# A nanobody against FhuR

The target is FhuR from Hyphomicrobiales: MHDLYGEGLLNALFAGLFDIGRPDGQRRRAPLSRRKLRLVTDYIDAHCLGKIRLADLAGLTGLSETATSHAFKAATGVPPHRWQMQARVRKIQAMMAHEQASLGDIAEATGFFDQAHLTRVFKSIVGLTPGAWMAAHRRQ

The starting nanobody, numbered sequentially along its chain: EVQLVESGGGLVQAGESLRLSCAASGSIEDFNMVGWYRQPPGKQREGVAAILIGDEIEYAESVKGRFAISKANAKNTVYLQMNSLRPEDTAVYYCKVGRGLTYYWGQGTQVTVSS

Folding the sequences together gives this model.
């Protein structure tokens, strides 16, 4: 079903009818269009190893920084910085699968403090240590 | 290109404090990480403390509770406050910053802790 409030309301989850932004508050907020959401997530995924400023994301959405953060969380369920951390973990998983690099080398290449730090962040997002994840996925 | 200049190293007695400074030639707000690493005599370089994306701070277990990292964006300077120093903290201390996928290191400053 198409968005009834213009392109800003074509965002993934909220394309369903009129159930957008049902907070206790009074004011409606324009959700991200599907296209703008993809621009933002693609940008975060492409730059996940570096510093991402909320202002850069706002430039992509055409909204204020605050509105961008809120609209992103409404569309994805997480704030942009959490999405970035998840993207970094996906990058690490790809490196472990393809590059055969040690976890220490991967941590250094991806801007983590050290291997122990990478392991803690990885486990907090994936639920397994990098080693356990590799063991489970290599058998497939 | 980013240039980093460390200062504040020296010789101190065990139990004393030192404060290291690292002045950056560019805005430190652009860095995805700023941190301190050290190389003890005869050992490989190891992490000490860092401020990472989202202002997350990490410390090596051996320095938790004794060292504190901070930064002053207006001065483009990163600090390491080192309290309750031990002879095991003797090392060359290096500032490291990351911008994008590129990392920059300072020349290092010697810290020597005598018993």
């Amino acid at each position: 079903m198409h968005d009834l409030y213009g392109e800003g309301l074509l965002n993934a989850l909220f394309a369903g009818l009129f159930d957008i932004g049902r907070p206790d508050g009074q004011r409606r907020r324009a959700p991200l269009s599907r296209r703008k959401l993809r621009l933002v997530t693609d940008y975060i995924d492409a730059h996940c190893l570096g510093k991402i400023r909320l202002a850069d994301l706002a430039g992509l959405t055409g909204l204020s920084e605050t509105a961008t953060s809120h609209a992103f969380k409404a569309a994805t369920g997480v704030p942009p910085h959490r999405w970035q951390m998840q993207a970094r973990v996906r990058k690490i998983q790809a490196m472990m699968a393809h590059e055969q690099a040690s976890l220490g080398d991967i941590a250094e290449a991806t801007g983590f403090f050290d291997q122990a730090h990478l392991t803690r962040v990885f486990k907090s997002i994936v639920g397994l240590t990098p080693g356990a994840w590799m063991a489970a996925h290599r058998r497939q | 290109e980013v240039q980093l200049v460390e200062s504040g190293g020296g010789l101190v007695q065990a139990g004393e404090s030192l404060r290291l400074s690292c002045a950056a030639s560019g805005s430190i707000e652009d860095f995805n990480m700023v941190g301190w690493y050290r190389q003890p005599p005869g050992k490989q370089r190891e992490g000490v403390a860092a401020i990472l994306i989202g202002d997350e701070i990490e410390y090596a277990e051996s320095v938790k509770g004794r060292f504190a990292i901070s930064k002053a964006n207006a001065k483009n300077t990163v600090y390491l406050q080192m309290n309750s120093l031990r002879p095991e903290d003797t090392a060359v201390y290096y500032c490291k910053v990351g911008r994008g996928l590129t990392y920059y290191w300072g020349q290092g400053t010697q810290v020597t802790v005598s018993s």

All structures and binding effects described here are inferred by computation, not observed in experiments.

## CDR2 and the neighbouring CDR1

The variant p.Ile53Leu, in CDR2, leaves predicted binding about the same. Isoleucine rests against the target's Gln84 and Arg88, whereas leucine leans on Lys51, apparently an even trade. The starting design remains the parent, the design on which the next swap is made.

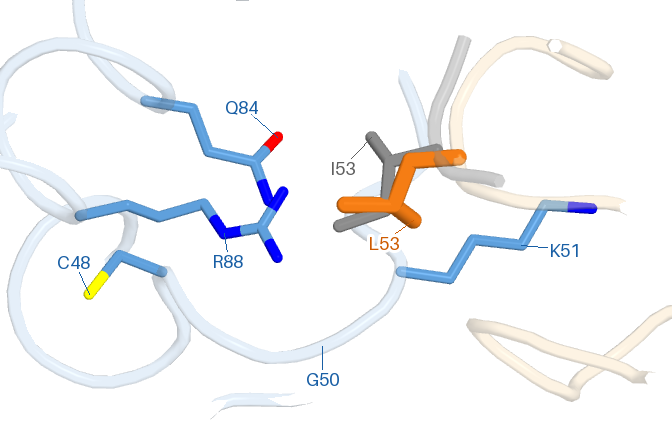
The p.Ile53Leu site near Lys51, Gln84 and Arg88, with the old side chain gray, the new one orange and target residues blue. Each close-up shows one of several predicted models, with close polar atoms joined by dashes; the text counts only contacts that most of the models share.

Also in CDR2, p.Ala50Phe is predicted to impair binding and is dropped. Alanine's methyl group lies against the target's Phe113, but with phenylalanine no reliable complex emerges. The ring probably needs more room than the site offers.

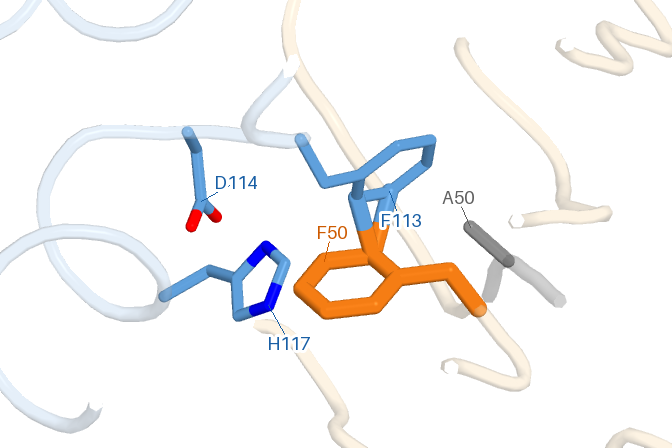
The p.Ala50Phe swap beside target Phe113, Asp114 and His117.

The pair p.Asp30Glu + p.Leu52Val is level with the parent by the score and is not kept. In CDR1, Asp30's salt bridge to the target's Arg53 gives way to a glancing contact with Lys51. Valine, like leucine, packs against target His117. Binder Glu58 gains a hydrogen bond to that histidine while binder Tyr103 loses its packing on target Gly111, so gains and losses may cancel.

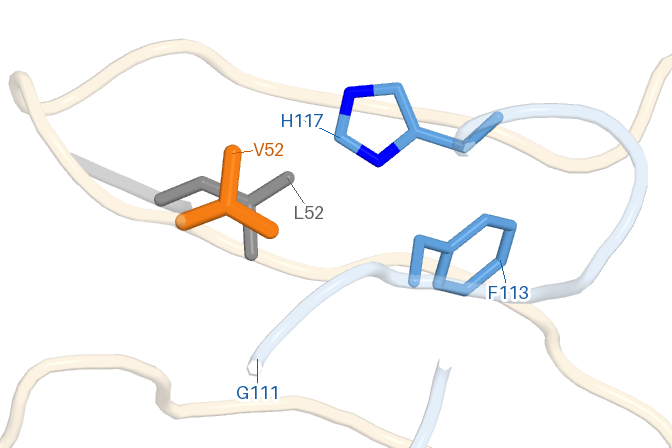
The p.Leu52Val swap with target Gly111, Phe113 and His117.

The CDR2 swap p.Gly54Tyr is predicted to improve binding, making this variant the parent. Glycine has no lasting contact, whereas tyrosine lies against the target's His81 and hydrogen-bonds to Gln84. A ring with a polar tip appears well suited to this stretch of helix.

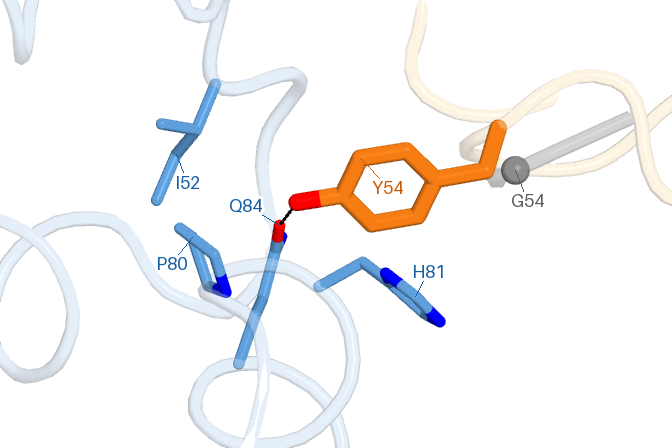
The p.Gly54Tyr swap near target Pro80, His81 and Gln84.

## Around the target's Phe113 and Leu49

In CDR1, p.Met33Tyr is inferior by the score and is set aside. Methionine makes no steady contact, and tyrosine only grazes the target's Phe113, while binder Tyr103 gains packing against target Glu108. These contacts do not explain the decline.

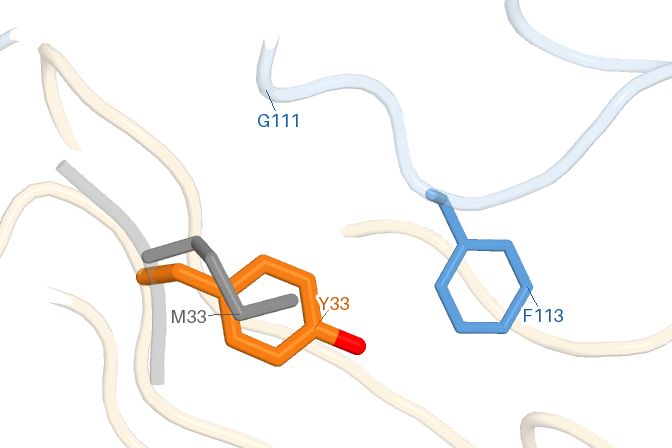
The p.Met33Tyr swap beside target Gly111 and Phe113.

The variant p.Ala50Arg is predicted to impair binding severely and is discarded. Alanine's fit against the target's Phe113 gives way to an uncertain complex. A long, charged side chain seems poorly matched to a close nonpolar contact.

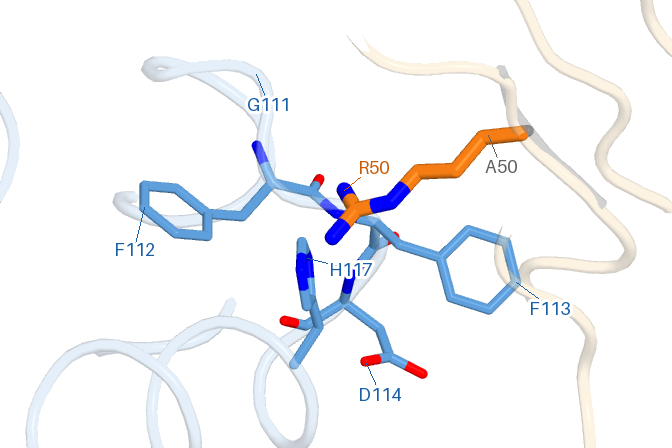
The p.Ala50Arg variant laid onto the earlier design's pose, with target Phe113, Asp114 and His117.

With p.Tyr59Gly, in CDR2, predicted binding is essentially unchanged, and the parent stays. Both residues merely brush the target's Phe113, and binder Glu58 adds a hydrogen bond to target His117. The tyrosine ring appears dispensable.

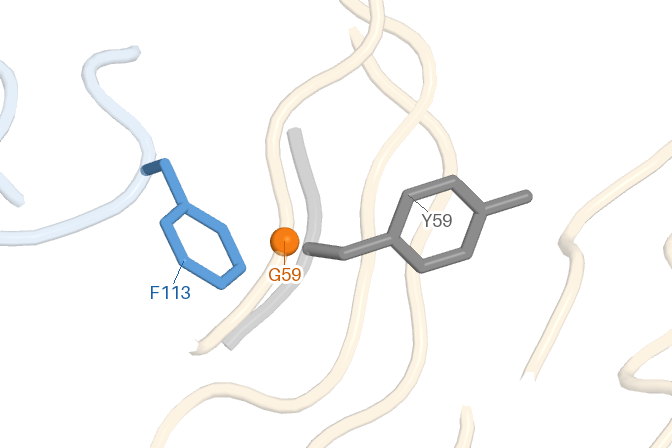
The p.Tyr59Gly swap with target Phe113.

The CDR3 swap p.Leu101Tyr ties with the parent by the score and is not adopted. Either side chain packs against the target's Leu49, suggesting that an aliphatic or an aromatic surface serves equally well.

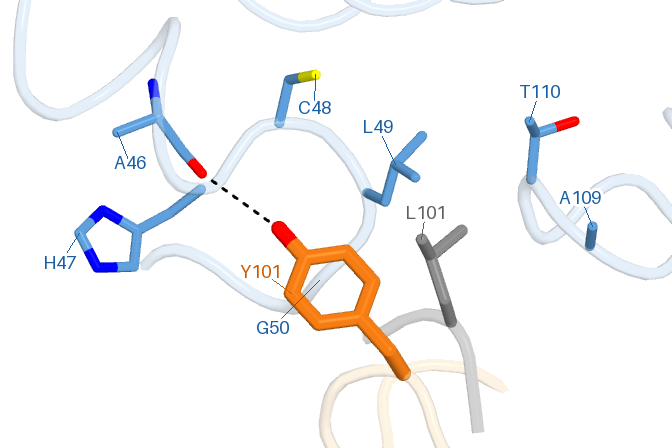
The p.Leu101Tyr swap near target His47, Cys48 and Leu49.

Back in CDR2, p.Ala50Tyr is far inferior by the score and is dropped. Where alanine sits against the target's Phe113, tyrosine yields no dependable binding arrangement, which again suggests crowding.

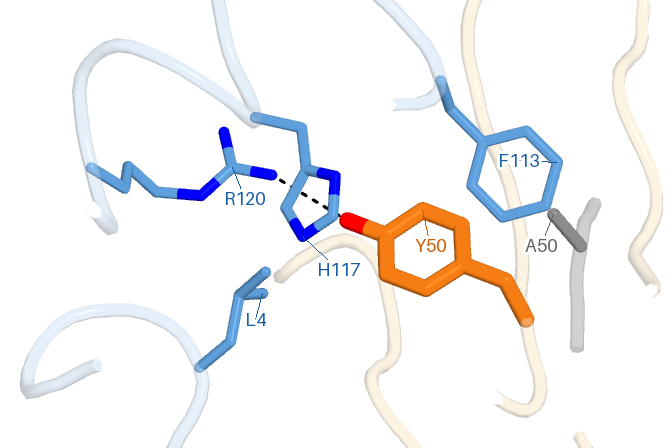
The p.Ala50Tyr swap with target Phe113, His117 and Arg120.

Together, p.Tyr54Lys + p.Tyr59Leu are predicted to impair binding greatly, and neither is kept. The complex cannot be modelled with confidence. Removing the tyrosine that engages the target's His81 and Gln84 is the likelier cause, since position 59 only skims Phe113 and tolerates glycine, but this variant does not separate the swaps.

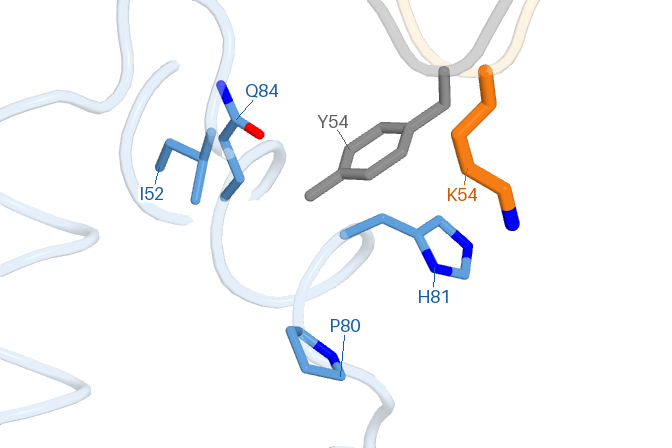
The p.Tyr54Lys swap near target Pro80, His81 and Gln84.

The variant p.Ala50Trp is also far inferior by the score and is discarded. No trustworthy complex replaces alanine's contact with the target's Phe113. Three aromatic residues and arginine all fare worse here, pointing to size as the shared problem.

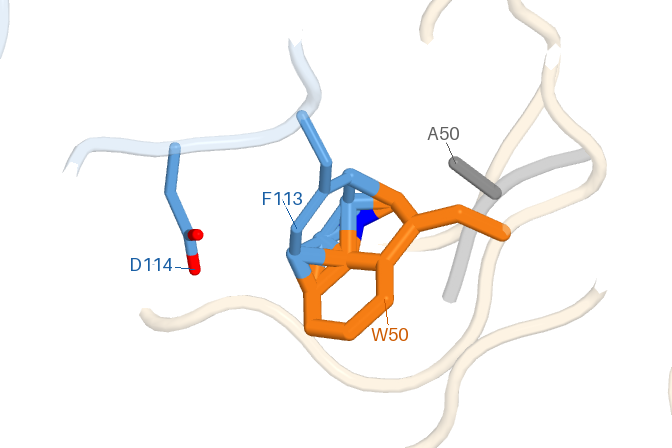
The p.Ala50Trp swap beside target Phe113 and Asp114.

## The CDR2 tip, between Lys51 and Arg88

On the parent carrying Tyr54, p.Ile53Leu is predicted to improve binding and is carried forward. Isoleucine here packs against the target's Met85 and Arg88. Leucine spans Lys51 and Arg88, whose long side chains offer nonpolar stems, and binder Glu56 gains packing against target His117. The same swap was neutral earlier, so Tyr54 may seat the loop where leucine can reach both residues.

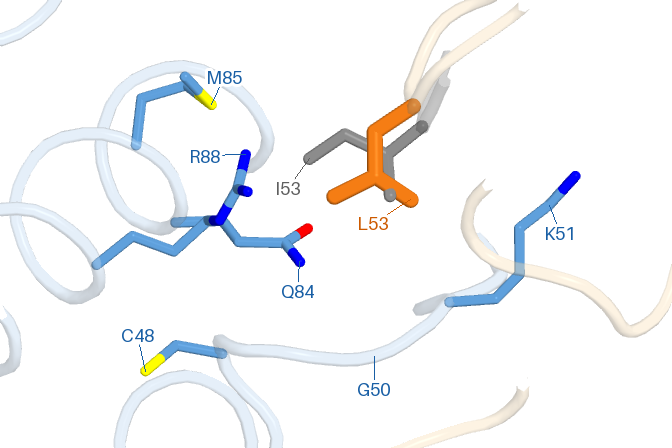
The p.Ile53Leu swap among target Lys51, Gln84, Met85 and Arg88.

The double swap p.Leu53Asn + p.Tyr54Asn is predicted to impair binding sharply, so the parent stands. Asn53 still touches the target's Lys51 and hydrogen-bonds to the Gly50 backbone, but leaves Arg88. Asn54 hydrogen-bonds to target His81, without tyrosine's packing or its bond to Gln84.

Elsewhere, binder Tyr37 gains packing on Phe113, but binder Glu29 loses a backbone hydrogen bond to Lys51, binder Glu56 lets go of His117, and binder Lys71 approaches the like-charged Lys51. The new hydrogen bonds seem a poor substitute for broad packing, though neither swap can be blamed alone.

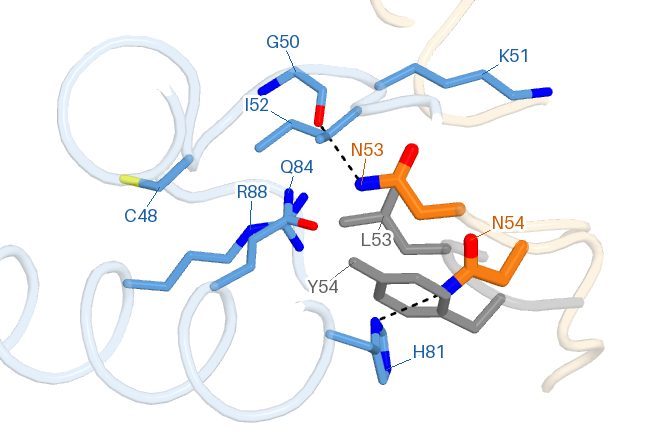
The p.Leu53Asn + p.Tyr54Asn swaps with target Gly50, Lys51, His81, Gln84 and Arg88.

## The target's Glu108 to Gly111 segment

In CDR3, p.Tyr103Asn is superior by the score and becomes the parent. Tyrosine packs against the target's Gly111 and hydrogen-bonds to its backbone, whereas asparagine bonds to the backbone of Glu108. Binder Lys96 also bonds to that backbone, and framework Arg45 forms a salt bridge with Glu108, although binder Glu56 loses its packing on His117. The smaller residue plausibly lets these basic side chains approach the acidic end of the helix.

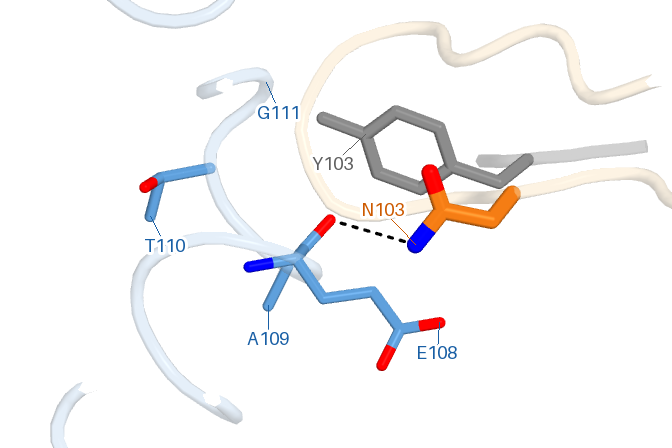
The p.Tyr103Asn swap with target Glu108, Ala109, Thr110 and Gly111.

The pair p.Met33Tyr + p.Tyr59Thr is predicted to improve binding, and both swaps are kept. Tyr33 packs against the target's Gly111, which methionine only grazes, while position 59 stays marginal to Phe113. Binder Asn103 moves its hydrogen bond from the Glu108 backbone to that of Ala109, and framework Tyr37 loses its bond to the Phe113 backbone. Tyr33 was unfavorable earlier and may now occupy space vacated by Tyr103, but its contribution cannot be separated from that of Thr59.

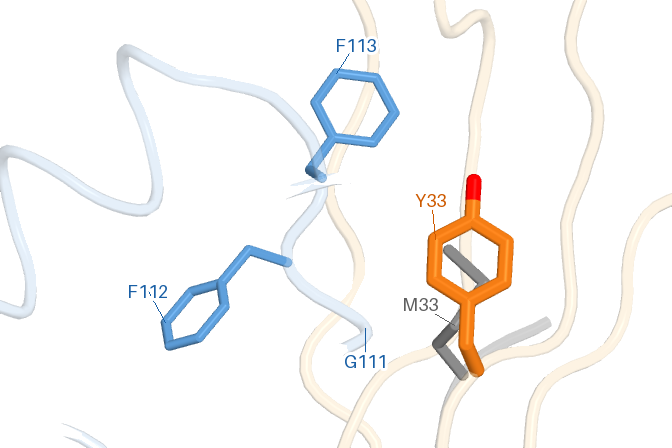
The p.Met33Tyr swap beside target Gly111, Phe112 and Phe113.

## The interface as a whole

The best design carries p.Met33Tyr + p.Ile53Leu + p.Gly54Tyr + p.Tyr59Thr + p.Tyr103Asn. It is far superior to the start by the score, and its interface is modelled with confidence.

Its sequence is: EVQLVESGGGLVQAGESLRLSCAASGSIEDFNYVGWYRQPPGKQREGVAAILLYDEIETAESVKGRFAISKANAKNTVYLQMNSLRPEDTAVYYCKVGRGLTNYWGQGTQVTVSS

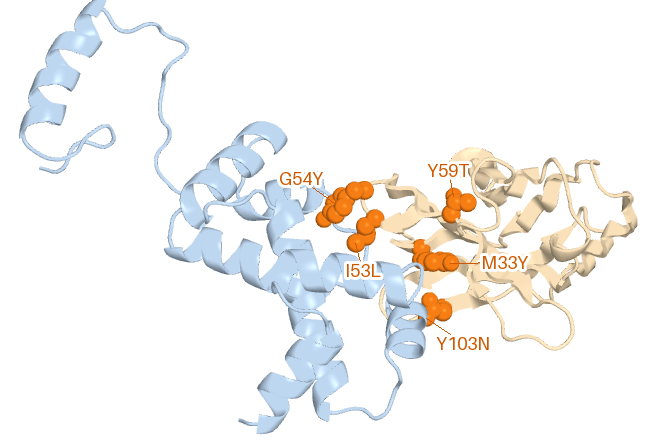
The final complex, with the target pale blue, the binder pale orange and side chains that differ from the start as orange spheres.

The predictions favor a small residue at binder position 50 against the target's Phe113, tyrosine at 54 against His81 and Gln84, and, alongside it, leucine at 53 between Lys51 and Arg88. They also favor a compact polar residue at 103, with binder Arg45 and Lys96 engaging Glu108. Tyrosine at 33, covering Gly111, is supported only in the company of Asn103 and Thr59.

Acidic binder residues complete the modelled interface: Asp30 pairs with Arg53, Glu58 with Arg120, and Glu56 hydrogen-bonds to His117. Binder Asn32 bonds to the backbone of Leu49, whose side chain accepts leucine or tyrosine at 101, while position 59 appears permissive. The predictions argue against bulk at 50, against making 53 and 54 both small and polar, and against assuming that a swap behaves alike on every parent.